# Side-chain replacements in a minibinder for a JAB domain-containing protein

The target is a JAB domain-containing protein from Micromonosporaceae.

Target sequence: MMSEYPSPAQLALVYAHAADAYPVECCGFIRASDVRRCVNVLDELHRARPAEYRTAATGYAFGVADLRELSDSFDSDDPVRVVYHSHPDVGAYFSAEDARYAVFEGQPVHPVDHLVVDATAEGVRGARLFRFDPAIGAYAAAATYDAPHPAVLP

Starting binder: QEEELKRYRLRVPFGDDDFDDEDSEAYVYLVKRALELVGVFVASNDYSAEISDDGVTYSVNMTESQKQRLKRYFEGPQRMAADITEEDQ

Structure prediction before any mutation:
Amino acid sequence: MMSEYPSPAQLALVYAHAADAYPVECCGFIRASDVRRCVNVLDELHRARPAEYRTAATGYAFGVADLRELSDSFDSDDPVRVVYHSHPDVGAYFSAEDARYAVFEGQPVHPVDHLVVDATAEGVRGARLFRFDPAIGAYAAAATYDAPHPAVLP
Amino acid sequence: QEEELKRYRLRVPFGDDDFDDEDSEAYVYLVKRALELVGVFVASNDYSAEISDDGVTYSVNMTESQKQRLKRYFEGPQRMAADITEEDQ
């Protein structure tokens, strides 16, 4: 079953962000109206508290202003529908670390799907969408997206 | 049996690069939402928040169970550097 979000055009914008950020994780929001590239602040948190936080190469975090915007969106006419991030060189799976961000006490922290992009040095390989399943209290795979159309092979 | 309320100090330092009055308001907002999520409602609490140049300090009454849930929330979903300590008395 295909999801309304991301649309093909939105997916292309997300893929471009993932490619631009490689080898660092990108993150952002998808709304009906736009795709918003967010700054991954995890390197800042890691520098402040290296024992508590990973680097941006293996994780992501939204800054405080972006988190407020995310929360405010659900009271608006244009709520965030998908939160996305990329996985450099490890594939588009929903990791235990991703679940720690997305689920608290068996409930989704925000009422959104999560899109994970598989990014490599050779380009983006595709993405998978994960949707919260209340029966299991966890995100489960909901859709798979192909790699972007490659440029004509060199 | 109901748990004892204790007074906790919560210190949330600001990020290095981006600070203005709107950022500090966002910190207060996000912490208030986190407190409510663990069952601490500021309207019925002797809650205080003090904004300084380098962060926000909160004082709040909550149970040890609520404090542990809040700690797990900050360690997981809401990645904000935060220190929670019990105040003496």

All structures and outcomes here come from comparing computer-predicted complexes, not from measurement.

## Round 1: arginine 72 to leucine, phenylalanine 74 to histidine

Predicted binding after these replacements is much weaker, so the starting binder stays. Its Arg72 forms a salt bridge with target Glu105, whereas the uncharged leucine only grazes target Phe104. His74 loses a faint contact with target Tyr53, and the binder shifts. The missing charge pair may contribute, though either replacement could be responsible.

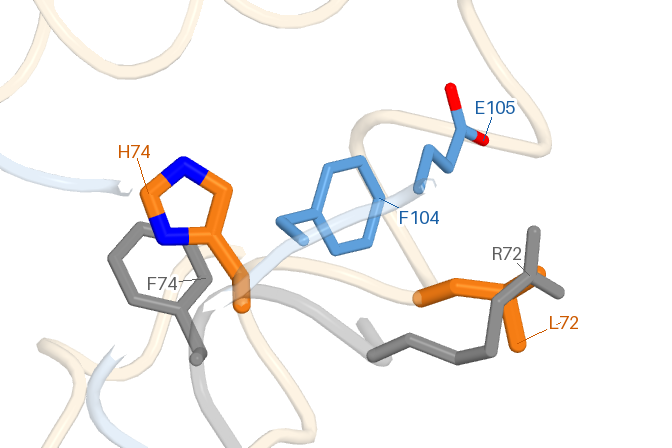
Arginine 72 to leucine and phenylalanine 74 to histidine near target Phe104 and Glu105, with old side chains gray, new ones orange and target residues blue. The close-ups each come from a single predicted structure, whose polar contacts are dashed; the text goes by what most predictions agree on, which may be fewer bonds.

## Round 2: tyrosine 73 to phenylalanine, arginine 79 to aspartate

This variant is predicted to be a far weaker binder than the starting design and is dropped. Phe73 still rests against target Phe104. Binder Arg79, however, lies against target Tyr53, Ala61 and Tyr101 and pairs with Glu97. The short aspartate loses all of this and sits near target Glu52 in a shifted pose, suggesting both lost packing and charge repulsion.

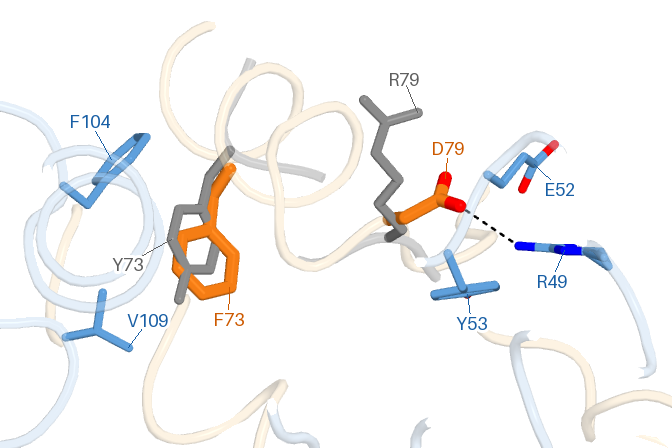
Arginine 79 to aspartate and tyrosine 73 to phenylalanine near target Glu52, Tyr53 and Phe104, with the old binder laid onto the new pose.

## Round 3: leucine 37 to phenylalanine, proline 77 to aspartate

These replacements sharply reduce predicted affinity and are discarded. Phe37 keeps the contact with target Phe104, but Asp77 gives up the proline's packing against target Phe104 and Val109, and the pose moves. A carboxylate probably suits this nonpolar patch poorly.

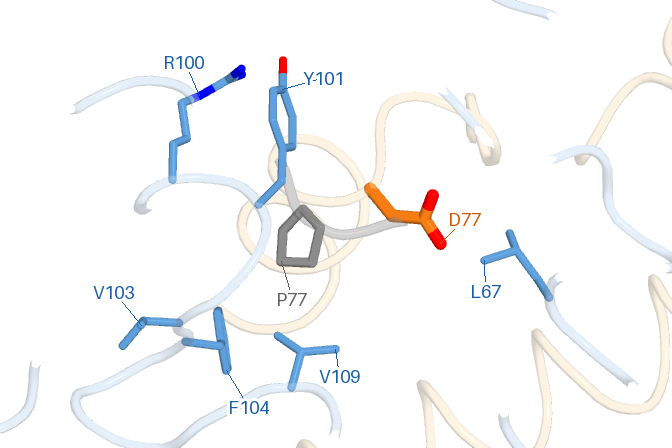
Proline 77 to aspartate among target Leu67, Tyr101, Phe104 and Val109.

## Round 4: leucine 30 to aspartate, valine 38 to alanine

Modelled binding is far worse than that of the best design so far, which stays. Leu30, on the binder's first helix, covers target Val64 and Leu67, while Val38 has no consistent partner. The variant cannot be placed reliably on the target, plausibly because a charge replaces a hydrophobic anchor.

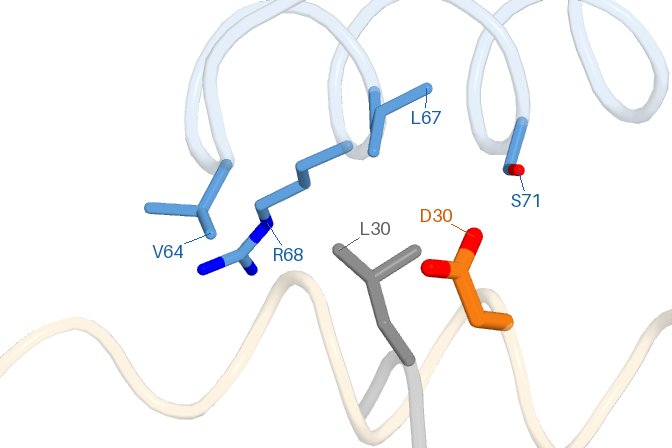
Leucine 30 to aspartate, with target Val64, Leu67, Arg68 and Ser71.

## Round 5: aspartate 16 to asparagine, leucine 30 to glutamine

On this prediction, the pair would make binding weaker, and it is not kept. Asn16 loses the aspartate's backbone hydrogen bond to target Glu44. Gln30 only brushes target Val64 and Leu67 and their neighbors. Together with Asp30, this suggests that the site prefers a nonpolar side chain.

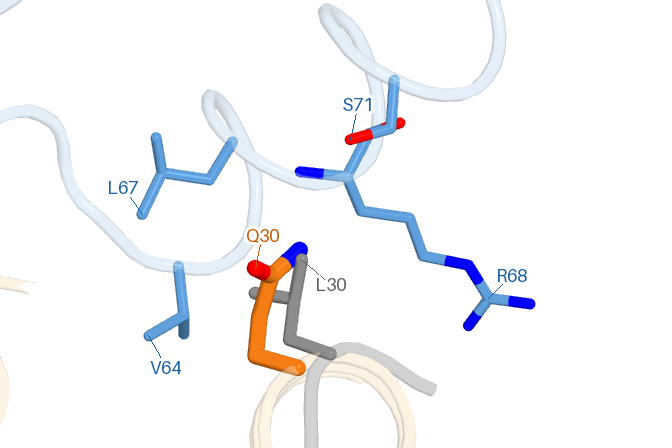
Leucine 30 to glutamine beside target Val64, Leu67, Arg68 and Ser71.

## Round 6: phenylalanine 74 to leucine, glycine 76 to alanine

The Leu74/Ala76 variant is predicted to bind the target worse and is set aside. Both original residues, in the binder's second helix, touch the target only lightly, so their own contacts explain little. Nearby Pro77 leaves target Phe104 and Val109, hinting at a disturbed local backbone.

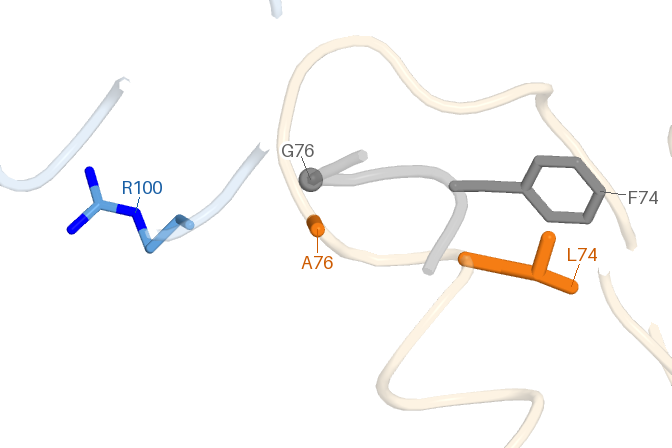
Glycine 76 to alanine and phenylalanine 74 to leucine, with target Arg100.

## Round 7: glycine 15 to leucine, aspartate 16 to glutamate

Predicted binding after these replacements is stronger, and this becomes the best design so far. Gly15, in a binder loop, hardly reaches target Glu44, whereas leucine nestles against target Val41, Glu44 and Leu45. Glu16 retains the backbone hydrogen bond to Glu44 and the nearby like charge. The added hydrophobic contact is a likely explanation, although the replacements are not tested separately.

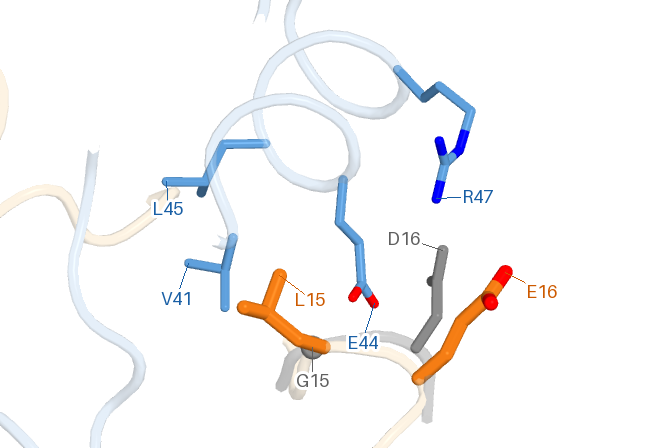
Glycine 15 to leucine and aspartate 16 to glutamate beside target Val41, Glu44 and Leu45.

## Round 8: tyrosine 27 to tryptophan, alanine 82 to proline

This variant is predicted to be about as effective a binder as the round 7 design, which stays. Tryptophan meets target Val64 as tyrosine does, while Pro82 loses a backbone hydrogen bond to target Arg49. The pose shifts, loosening Leu15 but pairing binder Glu25 with target Arg68, so gains and losses may cancel.

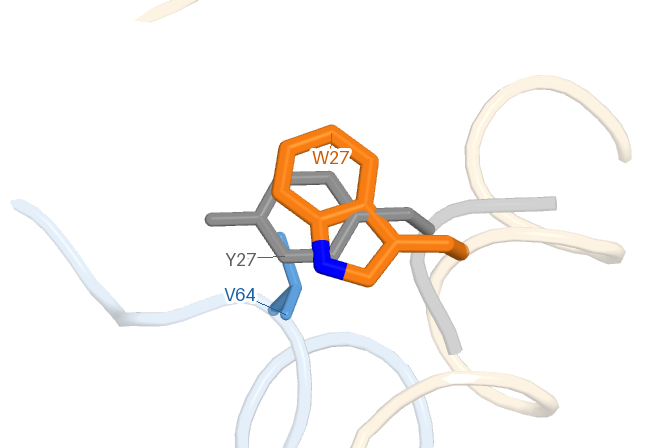
Tyrosine 27 to tryptophan beside target Val64.

## Round 9: proline 77 to isoleucine, arginine 79 to leucine

These replacements reduce predicted affinity and are dropped. In the best design so far, Pro77 fits against target Tyr101, Phe104 and Val109, and Arg79 adds to its packing a hydrogen bond to the backbone of target Tyr60. In the shifted variant, Ile77 makes only glancing contacts and Leu79 has no stable partner. Hydrophobicity alone seems insufficient for this loop.

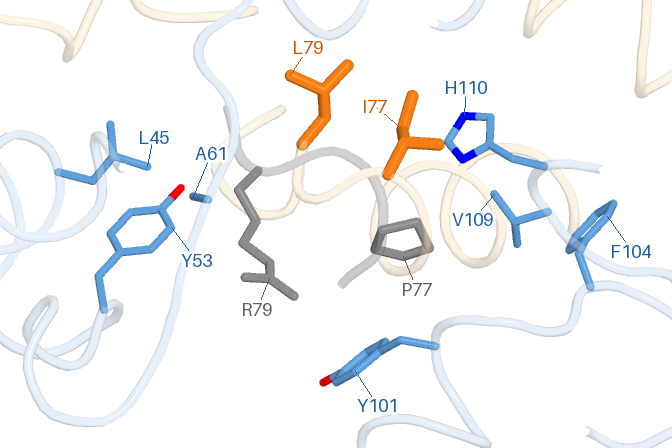
Arginine 79 to leucine and proline 77 to isoleucine, with target Tyr53, Tyr101, Phe104 and Val109.

## Round 10: tyrosine 29 to arginine, arginine 79 to alanine

Computed binding is far worse than that of the best design so far, which is retained. No reliable pose emerges. Binder Tyr29 lies against target Arg68 and hydrogen-bonds to target Ser71 and Asp72, so an arginine here could face a like charge. Ala79 is presumably too short to replace the arginine's contacts.

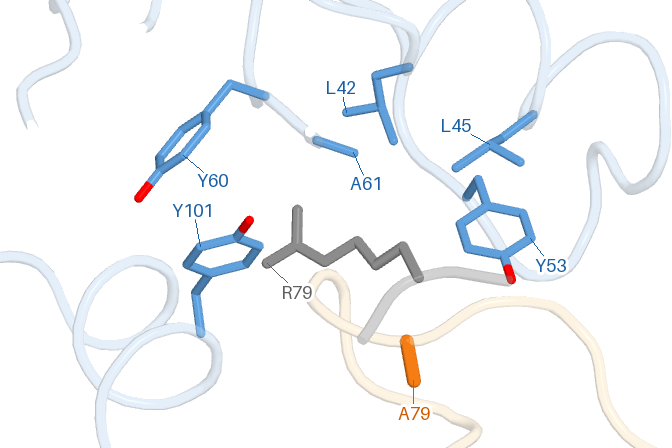
Arginine 79 to alanine, with target Tyr53, Tyr60, Ala61 and Tyr101.

## Round 11: glutamate 75 to aspartate, alanine 81 to threonine

On this prediction, the pair would leave binding about the same, and it is not adopted. Binder Asp75 preserves the backbone hydrogen bond to target Arg100 and stays near the like charge of target Glu52. Thr81 keeps the contact with target Arg49 and adds hydrogen bonding to target Tyr53, but binder Met80 loses its bond to that residue, perhaps an even trade.

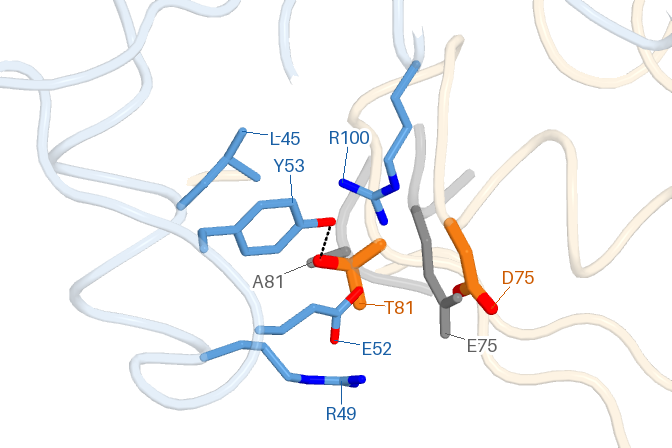
Alanine 81 to threonine and glutamate 75 to aspartate near target Arg49, Glu52, Tyr53 and Arg100.

## Round 12: proline 77 to aspartate, arginine 79 to leucine

The Asp77/Leu79 variant is predicted to bind much worse and is discarded. Asp77 has no lasting contact with the proline's nonpolar patch. As the binder shifts, Leu79 leaves the arginine's site for target Leu45, Gly63, Val64 and Leu67. This new packing apparently cannot repay the loss of the original loop fit.

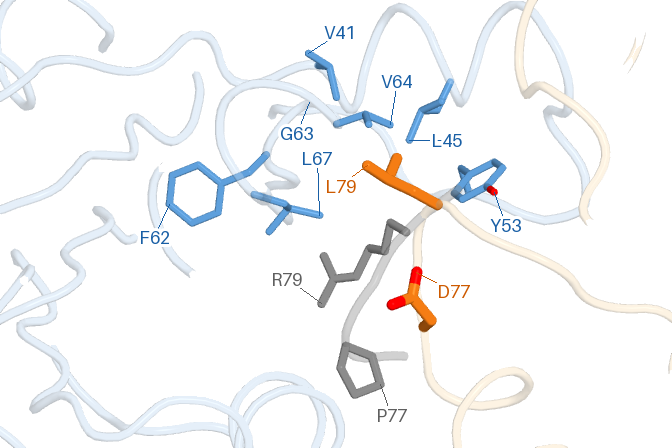
Arginine 79 to leucine and proline 77 to aspartate, with target Leu45, Gly63, Val64 and Leu67.

## Round 13: leucine 15 to phenylalanine, arginine 69 to leucine

Predicted binding after these replacements is weaker, so neither is kept. Phe15 holds target Leu45 but loses Val41 and Glu44, perhaps because a flat ring fits less well than branched leucine. Leu69, in the second helix, touches target Phe104 and Glu105 but cannot reproduce the arginine's salt bridge to Glu105.

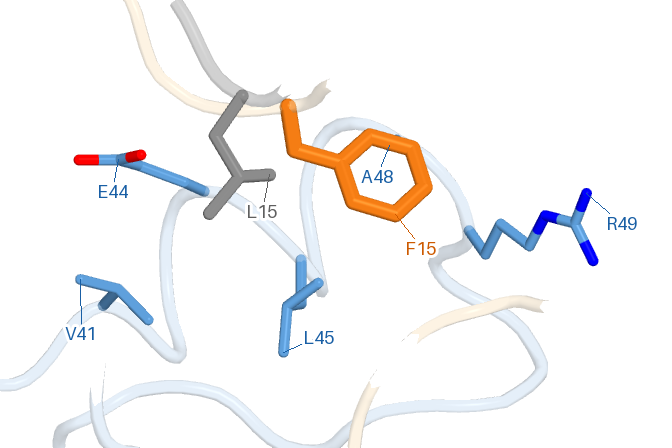
Leucine 15 to phenylalanine beside target Val41, Glu44 and Leu45.

## Round 14: alanine 26 to glutamate, proline 77 to tyrosine

This variant is predicted to be a far weaker binder than the best design so far and is dropped. Glu26 keeps the alanine's contacts with target Val64 and Arg68 and adds Ala65. Tyr77 retains target Tyr101 and Val109 but loses Phe104, and binder Leu15 also loosens. As with aspartate and isoleucine, the loop may miss proline's compact, rigid ring.

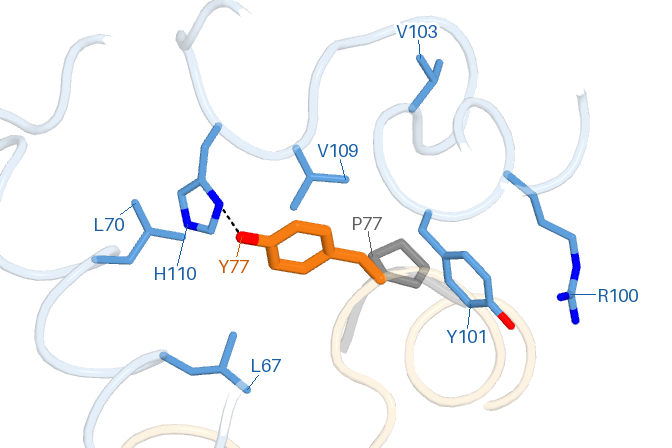
Proline 77 to tyrosine among target Leu67, Tyr101 and Val109.

## Round 15: glutamate 36 to serine, leucine 37 to threonine

These replacements enhance predicted affinity, and the variant becomes the best design so far. Position 36 has no regular target contact before or after, and Thr37 meets target Phe104 as leucine does. The gains appear nearby: binder Val38 now reaches Phe104, and binder Tyr29 and Arg33 settle against target Ser71. Smaller side chains may let the first helix sit closer, but neither replacement can be credited alone.

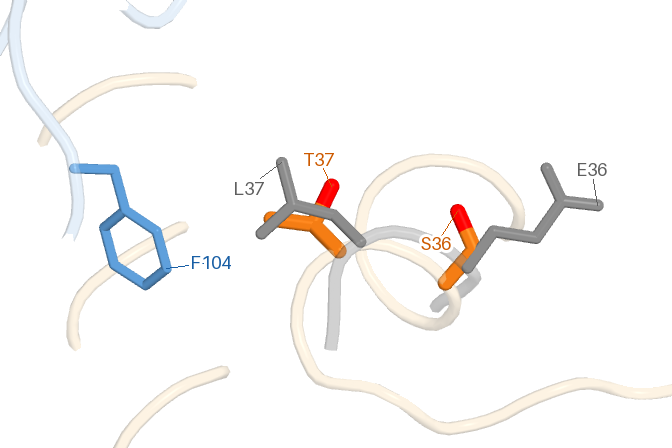
Leucine 37 to threonine and glutamate 36 to serine, with target Phe104.

## Round 16: glutamate 25 to glutamine, arginine 69 to glycine

Modelled binding is worse than that of the best design so far, and the pair is not kept. Position 25 only skims target Arg68 in either form. Gly69 loses the arginine's packing and salt bridge with target Glu105, although binder Arg72 takes up that pairing. As with Leu69, the loss of this arginine may matter, and glycine could also loosen the helix.

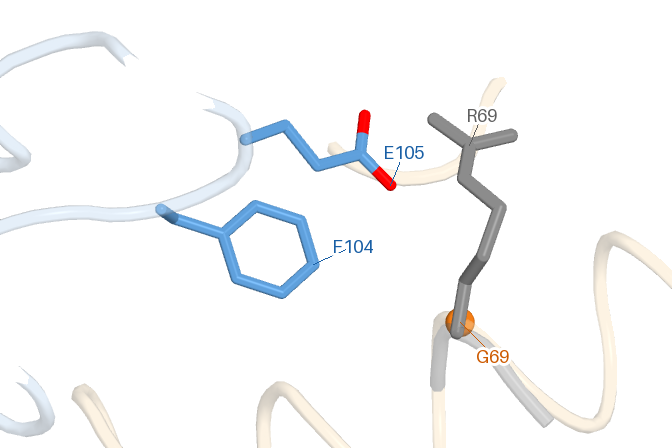
Arginine 69 to glycine near target Phe104 and Glu105.

## The resulting design

The overall best comes from round 15 and carries glycine 15 to leucine, aspartate 16 to glutamate, glutamate 36 to serine and leucine 37 to threonine. It is predicted to bind better than the starting design, with a confidently modelled interface.

Final binder: QEEELKRYRLRVPFLEDDFDDEDSEAYVYLVKRALSTVGVFVASNDYSAEISDDGVTYSVNMTESQKQRLKRYFEGPQRMAADITEEDQ

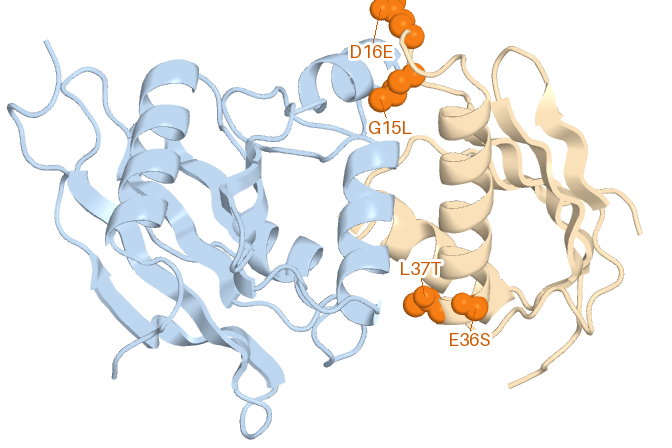
The whole final complex, with the target pale blue, the binder pale orange and side chains that differ from the start as orange spheres.

## What this target wants from a binder

Because every round changes two residues, preferences at single positions are inferences. The predictions favor nonpolar cover for three target patches: binder Leu15 on Val41 and Leu45, binder Leu30 on Val64 and Leu67, and binder Pro77 on Tyr101, Phe104 and Val109. Binder Tyr73, Val38 and the small Thr37 also gather around Phe104.

They also favor side chains that combine packing with polar bonds. Binder Arg79 lies against target Tyr53, Ala61 and Tyr101 and bonds to the Tyr60 backbone, while binder Tyr29 meets target Arg68, Ser71 and Asp72. Binder Arg69 and Asp83 supply opposite charges for target Glu105 and Arg49, respectively, though position 83 is untested.

The predictions argue against polar residues at binder position 30, a phenylalanine at 15, and replacing Pro77, Arg79 or the arginines near target Glu105. Extra bulk or hydrogen bonds bring no evident benefit when they come at the expense of existing contacts.